Student: The target is a RapZ C-terminal domain-containing protein from Nocardiopsis: MNTLPEDLSGLTDRGAIKVLITSFGALHQDPPSGDAITVDLTKALHNPHTDPKMRTLTGLDHAVRRHMETTPGSRAVVERTVDRVLAAMAYHDGHGELTEVHVYCQGGRHRSVWVAEETAAHLRALGIGVEVEHRHIFRGVVQP

The starting antibody Fv, numbered sequentially along each chain, is: VH: QITLKESGPTLVKPTQTLTLTCTVSGFSLADWHVHWIRQPPGKALEWLGVITYFGHKIYNAAFMSRLTITKDNSKNQVVLTMNNMDPVDTATYYCARYDSDIQYLDYWGQGTLVTVSS VL: DIQMTQSPSSLSASVGDRVTITCKASQDISNYLAWYQQKPGKAPKLLIYDGSNRYTGVPDRFSGSGYGTDFTFTISSLQPEDIATYFCQQAKSYPPTFGQGTKLEIK

Predicted starting complex, target first:
């Protein structure tokens, strides 16, 4: 994929889904299937689950979102993920395919949910139609 | 307090290049996208383009051959450059902040009128 | 591009009146529509997003409704400070496009 994102005007309709982002937790042993851009967060970002105030929250809650915004490396992961999606979109759209992204951390409730939502939000700000699935957001906490 | 303020020349001659600066306060350009919009006298607003907080850009196809948007996060500035100005480009030019959570423009500058005439 | 047709172009009403402004999109925009208020010499302000959601701090006399192509903005009881131009914007596809505006005056 060597498509450069200089002009995205042919791909900028929020109602026309071009990207599917799935978050999941590696500890649930239930990954999504299929070929995708994979984003592994299991060692890359600080785990909010270690904070007692955040243990029962998800990456959709404001407290977790605020924490992730200030976590070192979190914005860089989102930026890299956005760039990987933009580089792939013209190819997949030209083949009648969605661009699929799989984002995971260990539990699938905090880091991967936040990264998926922030990536989607940025792509939507570019006018790109994005669907987000959070596969394990409401499953119980898995103890190691 | 969130503010955006457009600044630059108020009079431009045909064929000249317009440069407008949007200076922001109360939020970071590292975290927020900025759009440029203009309104010709007596006409509807026209969207010109966006620069995202990661620096990705989309321009309105009608203007993209002569439009450039850049930013400097450390100076809190977003810069619009439009080449080859024509009297039909006379308009009030606005910059506006895009809120990714609601997906709409939540704060606008008051605008600056740019007149293009000989 | 999606064309937004707004009506009326201008409107004069008394304090306490119910005021209604409409926007029609040239194609289906789902609920991706915003309403803005702009007072003379001031920056535009977001009032309504996603067709019907009030932005933070917006008084509840302002409301929006609609889906698809036909959208309505309502002021339930007009106040003197509501003198402004009101305009809609579709946010479904780039370029975002705007209605021409409705100038609201108090009788």
């Amino acid at each position: 994929m060597n498509t450069l994102p200089e002009d995205l005007s042919g791909l900028t309709d929020r109602g026309a889904i071009k990207v599917l982002i799935t978050s999941f937790g590696a500890l649930h042993q239930d990954p999504p299937s299929g070929d995708a851009i994979t984003v592994d967060l299991t060692k890359a970002l600080h785990n909010p689950h270690t904070d007692p105030k955040m243990r029962t929250l998800t990456g959709l809650d404001h407290a977790v979102r605020r924490h992730m915004e200030t976590t070192p490396g979190s914005r860089a992961v989102v930026e890299r993920t956005v760039d990987r999606v933009l580089a792939a979109m013209a190819y997949h759209d030209g083949h009648g395919e969605l661009t699929e992204v799989h984002v995971y951390c260990q539990g699938g409730r905090h880091r991967s949910v936040w990264v998926a939502e922030e990536t989607a939000a940025h792509l939507r700000a570019l006018g790109i139609g994005v669907e987000v699935e959070h596969r394990h957001i409401f499953r119980g906490v898995v103890q190691p | 307090q969130i503010t955006l303020k457009e600044s630059g020349p108020t009079l431009v001659k045909p064929t000249q290049t317009l440069t407008l600066t949007c200076t922001v306060s109360g939020f970071s350009l590292a975290d927020w996208h900025v759009h440029w919009i203009r309104q010709p006298p007596g006409k509807a607003l026209e969207w010109l383009g966006v620069i995202t907080y990661f620096g990705h850009k989309i321009y309105n196809a009608a203007f993209m051959s002569r439009l450039t948007i850049t930013k400097d996060n450390s100076k809190n500035q977003v810069v619009l450059t439009m080449n080859n100005m024509d009297p039909v480009d006379t308009a009030t030019y606005y910059c506006a902040r895009y809120d990714s959570d609601i997906q709409y423009l939540d704060y606008w500058g008051q605008g600056t009128l740019v007149t293009v005439s000989s | 591009d999606i064309q937004m047709t707004q009506s009326p172009s201008s409107l004069s009403a008394s304090v306490g009146d119910r005021v209604t402004i409409t926007c029609k999109a040239s194609q289906d925009i789902s609920n991706y529509l915003a309403w803005y208020q702009q007072k003379p010499g001031k920056a535009p302000k977001l009032l309504i997003y996603d067709g019907s959601n009030r932005y933070t701090g917006v008084p509840d006399r302002f409301s929006g409704s609609g889906y698809g192509t036909d959208f309505t903005f309502t002021i339930s009881s007009l106040q003197p400070e509501d003198i402004a131009t009101y305009f809609c914007q579709q946010a479904k596809s780039y370029p975002p496009t705007f209605g021409q505006g409705t100038k609201l005056e108090i009788k």

Tutor: Every structure and effect on binding discussed here is computed, not measured.

Student: Is the VH Y53->R + VH Q103->E + VL Y94->P mutant a stronger binder?

Tutor: No, it's predicted to be far weaker. Originally, VH Y53 rests on target H122, VH Q103 hydrogen-bonds to target R14, and VL Y94 hydrogen-bonds to the target backbone at T12 and A125. The mutant can't be placed reliably, so its contacts are unknown.

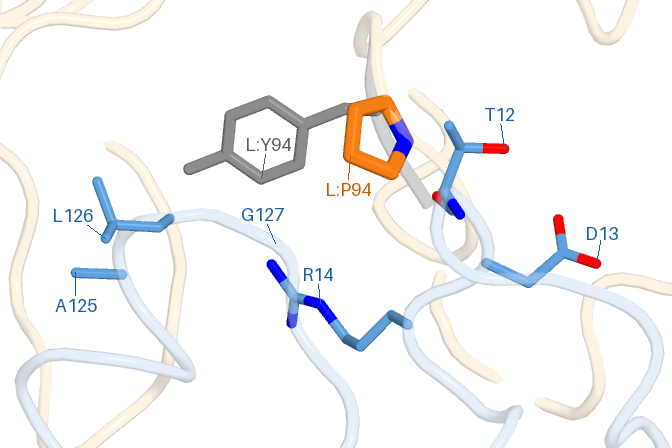
VL Y94->P near target T12, A125 and L126, with the old side chain gray, the new one orange and target residues blue. Here and below, any dashes link polar atoms that lie close in one sampled model; a bond that most other predictions lack is treated as absent in the text.

Student: What's the likely effect of VH Q103->N + VL Y32->A + VL S93->T?

Tutor: Likely a large loss in binding. VH Q103 and VL Y32 both lie against target R14, and VL S93 against target D13. Shorter side chains might leave that arginine unsupported, though the mutant's position is uncertain.

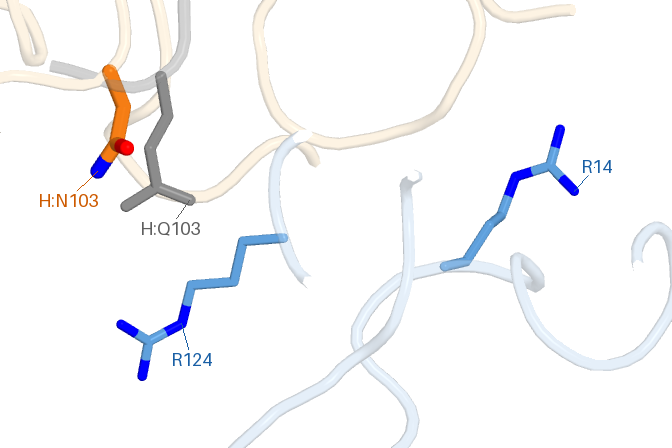
VH Q103->N near target R14 and R124.

Student: Would the antibody bind better or worse after just VH Q103->E + VL Y94->P?

Tutor: Far worse, the prediction says, so keeping VH Y53 doesn't rescue this pair. Proline lacks tyrosine's hydroxyl and backbone NH, and glutamate lacks glutamine's hydrogen-bond donor, but without a dependable structure neither can be singled out.

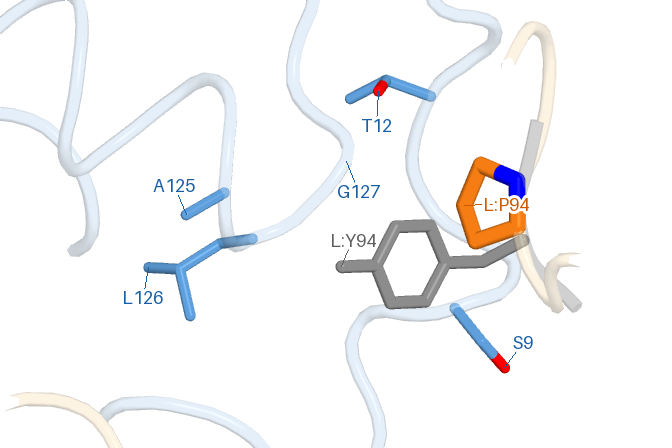
VL Y94->P near target T12, A125 and G127.

Student: Which better describes VL L33->F + VL S93->K + VL Y94->P: stronger than the best design so far, or weaker?

Tutor: Stronger, as predicted, and all three mutations carry forward. VL P94 still sits against target T12 and G127 but gives up the tyrosine's hydrogen bonds. VL K93 leaves target D13 and only brushes T12, while VL 33 stays off the interface. VH Q103 gains hydrogen bonds to the target backbone at A121 and A125, so the antibody may settle differently.

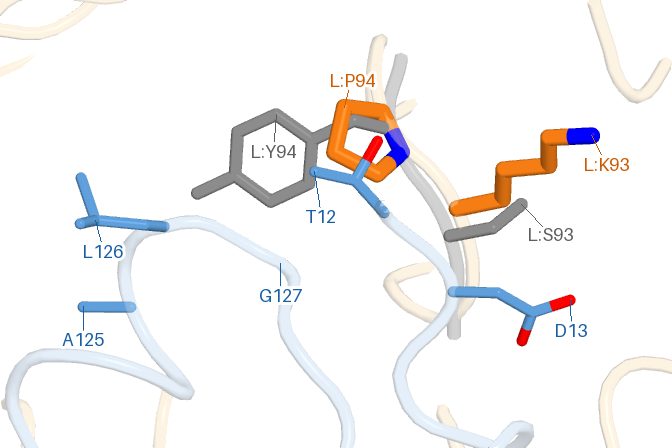
VL Y94->P and VL S93->K near target T12, D13 and G127.

Student: Predict the outcome of VH T52->H + VH Y98->L + VL P94->S on complex formation.

Tutor: It's predicted to be strongly disfavoured. VH H52 keeps the threonine's contact with target H122 and bonds to its backbone, VH L98 still meets target A125, and VL S94 trades packing for a backbone bond with target T12. VH H56 loses its hydrogen bond to target H122, but the contacts hardly explain so large a drop.

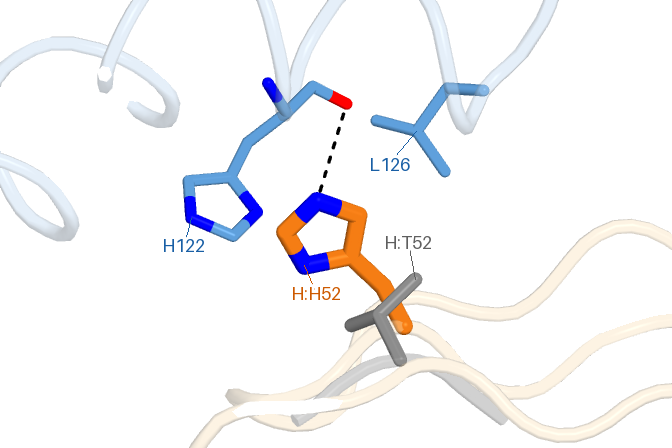
VH T52->H near target H122 and L126.

Student: Would VH Y53->I + VL K92->N + VL K93->S hurt how the antibody sticks?

Tutor: Yes, it's predicted to hurt badly. VH Y53 and VL K93 only graze the target, whereas VL K92 forms a salt bridge with target D13. Losing that charge is a plausible cause, although no clear bound arrangement emerges.

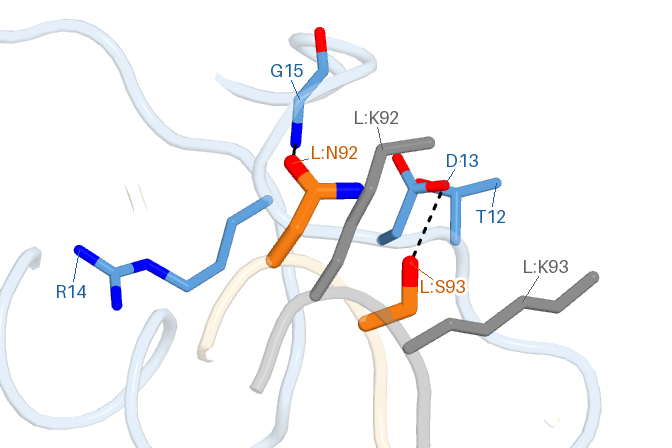
VL K92->N and VL K93->S near target T12, D13 and R14.

Student: Is VH T52->K + VH F54->P + VL P94->S a stronger binder?

Tutor: No, it's expected to be much weaker. VH F54 lies against target V78, E79 and H122, and VH T52 also meets that histidine. Proline would remove the aromatic surface and lysine might crowd the site, but the mutant's placement is too uncertain to tell.

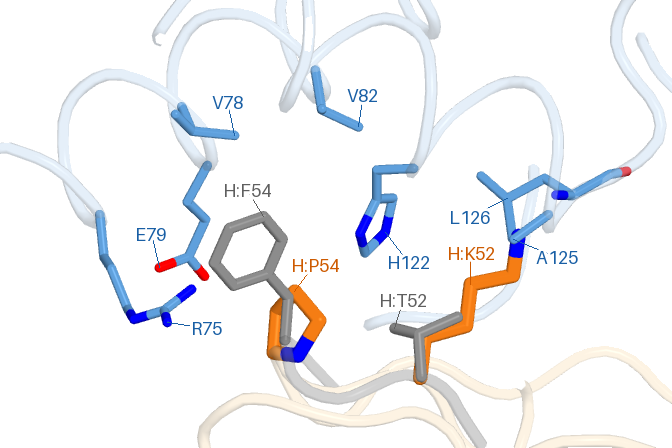
VH F54->P and VH T52->K, laid onto the earlier design's pose, near target V78, E79 and H122.

Student: What's the likely effect of VH D101->R + VL K93->S + VL P94->Y?

Tutor: Likely a large loss in binding, with no trustworthy structure. The VL mutations restore starting residues. VH D101 pairs with target R65, so an arginine there could turn attraction into repulsion, even with target E118 nearby.

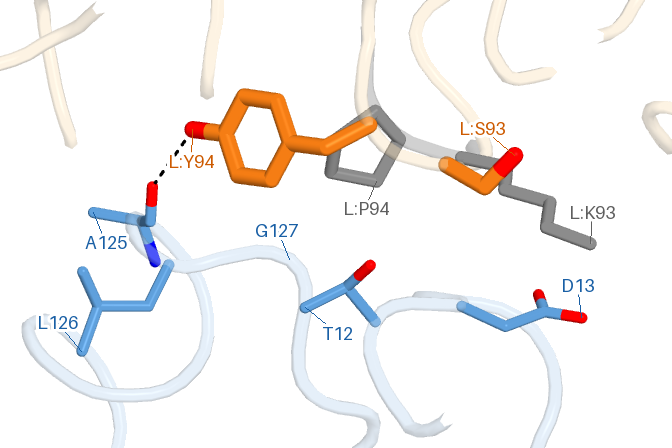
VL P94->Y and VL K93->S near target T12, D13 and L126.

Student: Would binding be better or worse after VH G55->T + VH Y98->Q + VH S100->F?

Tutor: Much worse, by prediction. VH Y98 rests on target A125, while VH G55 and VH S100 skim target N2 and A121, respectively. Larger residues may not fit those small positions, but the new contacts are unresolved.

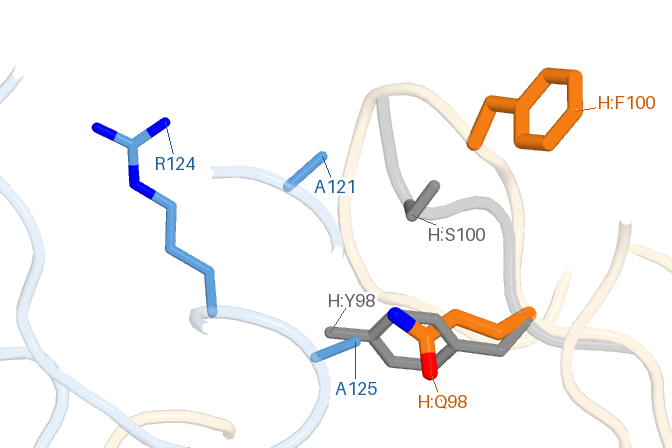
VH S100->F and VH Y98->Q, laid onto the earlier design's pose, near target A121, R124 and A125.

Student: Is VH D31->Q + VH G55->Y + VH Y98->R stronger or weaker than the best design so far?

Tutor: Far weaker in the prediction, and it finds no convincing fit. It removes the VH D31 charge that pairs with target R75, replaces a flexible glycine, and would put a positive charge by target A125, next to R124. Any of these could contribute.

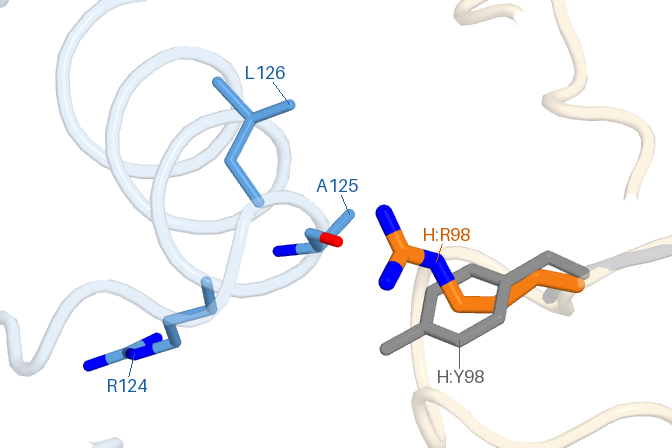
VH Y98->R, laid onto the earlier design's pose, near target R124, A125 and L126.

Student: Predict how VL K93->S + VL P94->Y affects complex formation.

Tutor: It's predicted to be disfavoured. The serine and tyrosine recover their original contacts, but VH Q103 loses its bonds to the target backbone at A121 and A125. So VL K93 and VL P94 help as a pair when VL F33 is present. The earlier mutant that also carries VH D101->R fares worse still, suggesting that the charge reversal has its own cost.

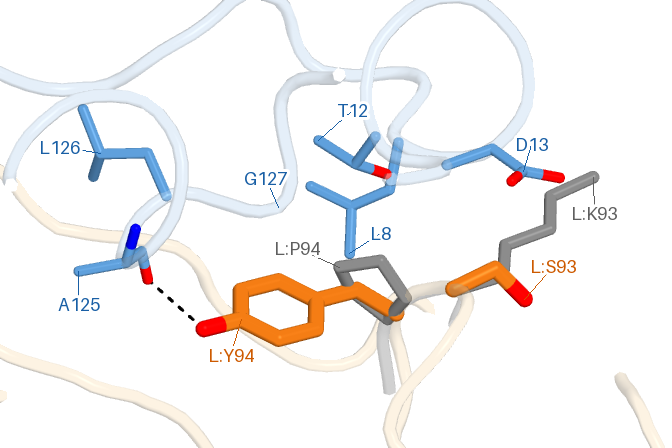
VL P94->Y and VL K93->S near target T12, D13 and A125.

Student: Would VH V34->M + VH Y53->R + VH Q103->E hurt binding?

Tutor: No, it's actually predicted to help, and this becomes the best design so far. Where tyrosine made only glancing contact, VH R53 forms salt bridges with target E69 and E118 and leans on H122, though target R75 is close. VH E103 trades glutamine's bonds to the target backbone for a salt bridge with target R14. VH 34 makes no lasting contact either way.

Better charge pairing is a reasonable explanation. Yet both charged residues also appear in the first mutant, so their value seems to depend on the accompanying mutations.

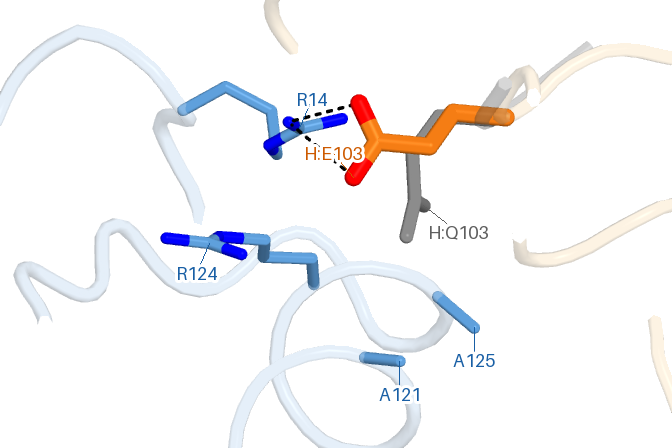
VH Q103->E near target R14, A121, R124 and A125.

Student: Is VH I58->N + VL P96->L a stronger binder?

Tutor: Yes, it's predicted to be stronger, and both mutations are kept. VH I58 touches target L4 and L126; asparagine retains the first contact and hydrogen-bonds to the backbone of the second. VH G55 gains a backbone bond to target N2, and VL K93 now meets target D13. VL 96 has no stable contact before or after, but could act indirectly.

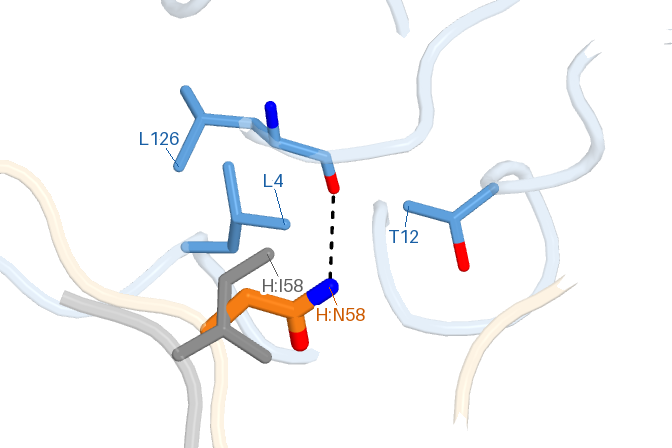
VH I58->N near target L4, T12 and L126.

Student: What's the likely effect of VH F54->T + VH G55->H + VH E103->Q?

Tutor: Likely a large loss in binding. This removes the ring against target V78 and H122, the glycine bonded to target N2, and the charge paired with target R14. Each might matter, and there is no reliable complex to inspect.

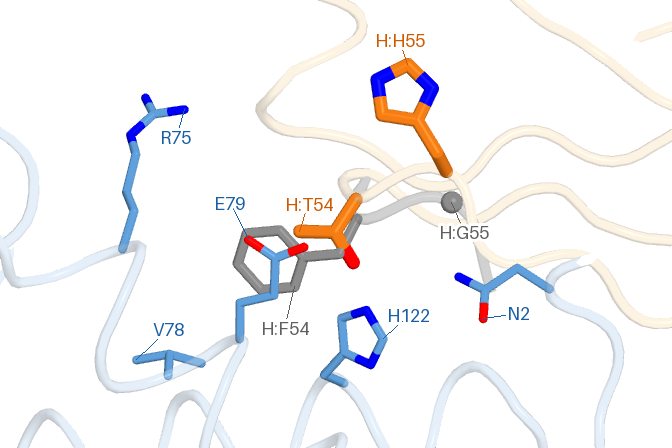
VH F54->T and VH G55->H, laid onto the earlier design's pose, near target N2, V78 and H122.

Student: Would it bind better or worse after VH V50->L + VH Y98->L + VL A91->Y?

Tutor: Far worse, as modelled. VH 50 and VL 91 remain marginal contacts, and VH L98 meets target A125 as the tyrosine does. VH G55 loses its bond to target N2, but the contacts don't account for the size of the loss.

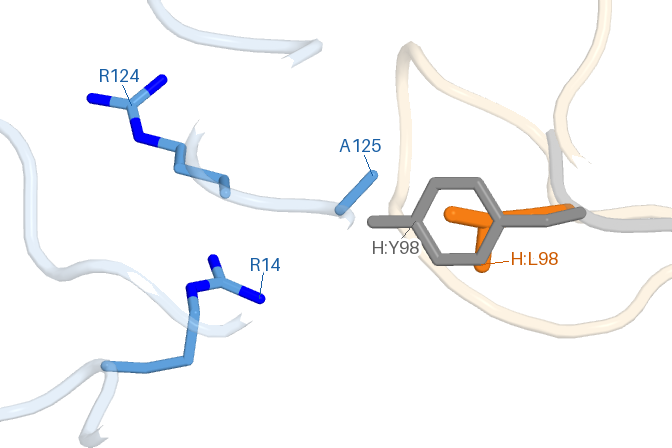
VH Y98->L near target R14, R124 and A125.

Student: Which describes VH D31->N + VH D101->S + VL L96->Q: stronger than the best design so far, or weaker?

Tutor: Neither; it's predicted to bind about equally, and isn't kept. VH 31 and VH 101 lose their salt bridges with target R75 and R65, and VL 96 stays out of contact. The bond to target N2 also goes. These interactions look dispensable, though VH R53 pairing again with target E69 may compensate.

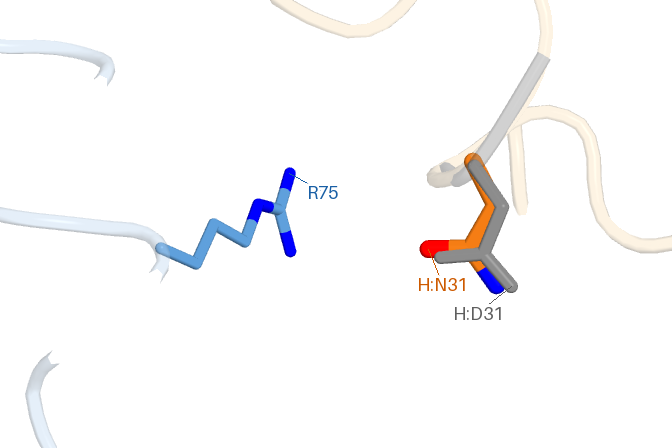
VH D31->N near target R75.

Student: Predict the outcome of VH D31->E + VH Y98->K + VL Y32->F on complex formation.

Tutor: It's predicted to be essentially unaffected, so the best design so far stands. The longer VH E31 pairs with target R66 as well as R75, but approaches the like-charged E69. VH K98 still meets target A125, and VL F32 keeps target R14 and adds G15. VH E103 loses its salt bridge, so gains and losses may cancel.

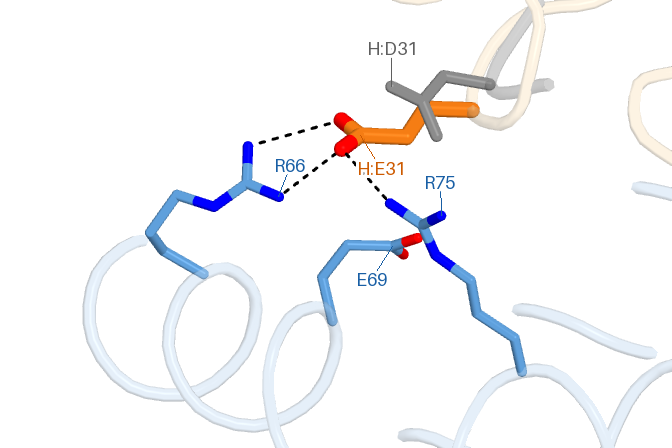
VH D31->E near target R66, E69 and R75.

Student: Which design is best overall?

Tutor: The one carrying VH V34->M + VH Y53->R + VH I58->N + VH Q103->E + VL L33->F + VL S93->K + VL Y94->P + VL P96->L, predicted to bind far better than the start: VH: QITLKESGPTLVKPTQTLTLTCTVSGFSLADWHMHWIRQPPGKALEWLGVITRFGHKNYNAAFMSRLTITKDNSKNQVVLTMNNMDPVDTATYYCARYDSDIEYLDYWGQGTLVTVSS VL: DIQMTQSPSSLSASVGDRVTITCKASQDISNYFAWYQQKPGKAPKLLIYDGSNRYTGVPDRFSGSGYGTDFTFTISSLQPEDIATYFCQQAKKPPLTFGQGTKLEIK

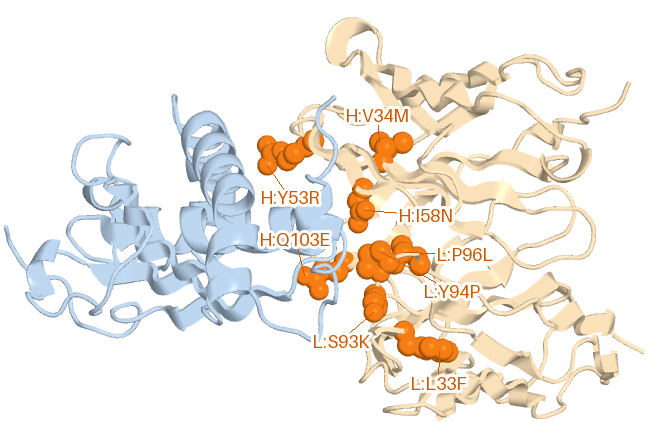
The final complex, with the target pale blue, the binder pale orange and side chains that differ from the start as orange spheres.

Student: What does this target want from a binder?

Tutor: The mutations come in groups, so single-position preferences are inferences. Around target H122, the predictions favour a small VH T52, an aromatic VH F54 and a positive VH R53 reaching target E118. They also favour glycine at VH 55 and a polar VH N58 beside the backbone of target L126.

Along the target's T12 to R14 loop, they favour a positive VL K92 for target D13, an acidic VH E103 and an aromatic VL 32 for target R14, and VL K93 with VL P94. Keep the favoured combinations together, including their non-contacting residues, because subsets can fare badly.

The acids at VH 31 and VH 101 appear replaceable by neutral residues, and VH 98 can take lysine, although mutants with leucine, glutamine or arginine there all do poorly. The predictions argue against arginine at VH 101, bulk at VH 52 or VH 55, and removing the VH F54 ring or the VL K92 charge.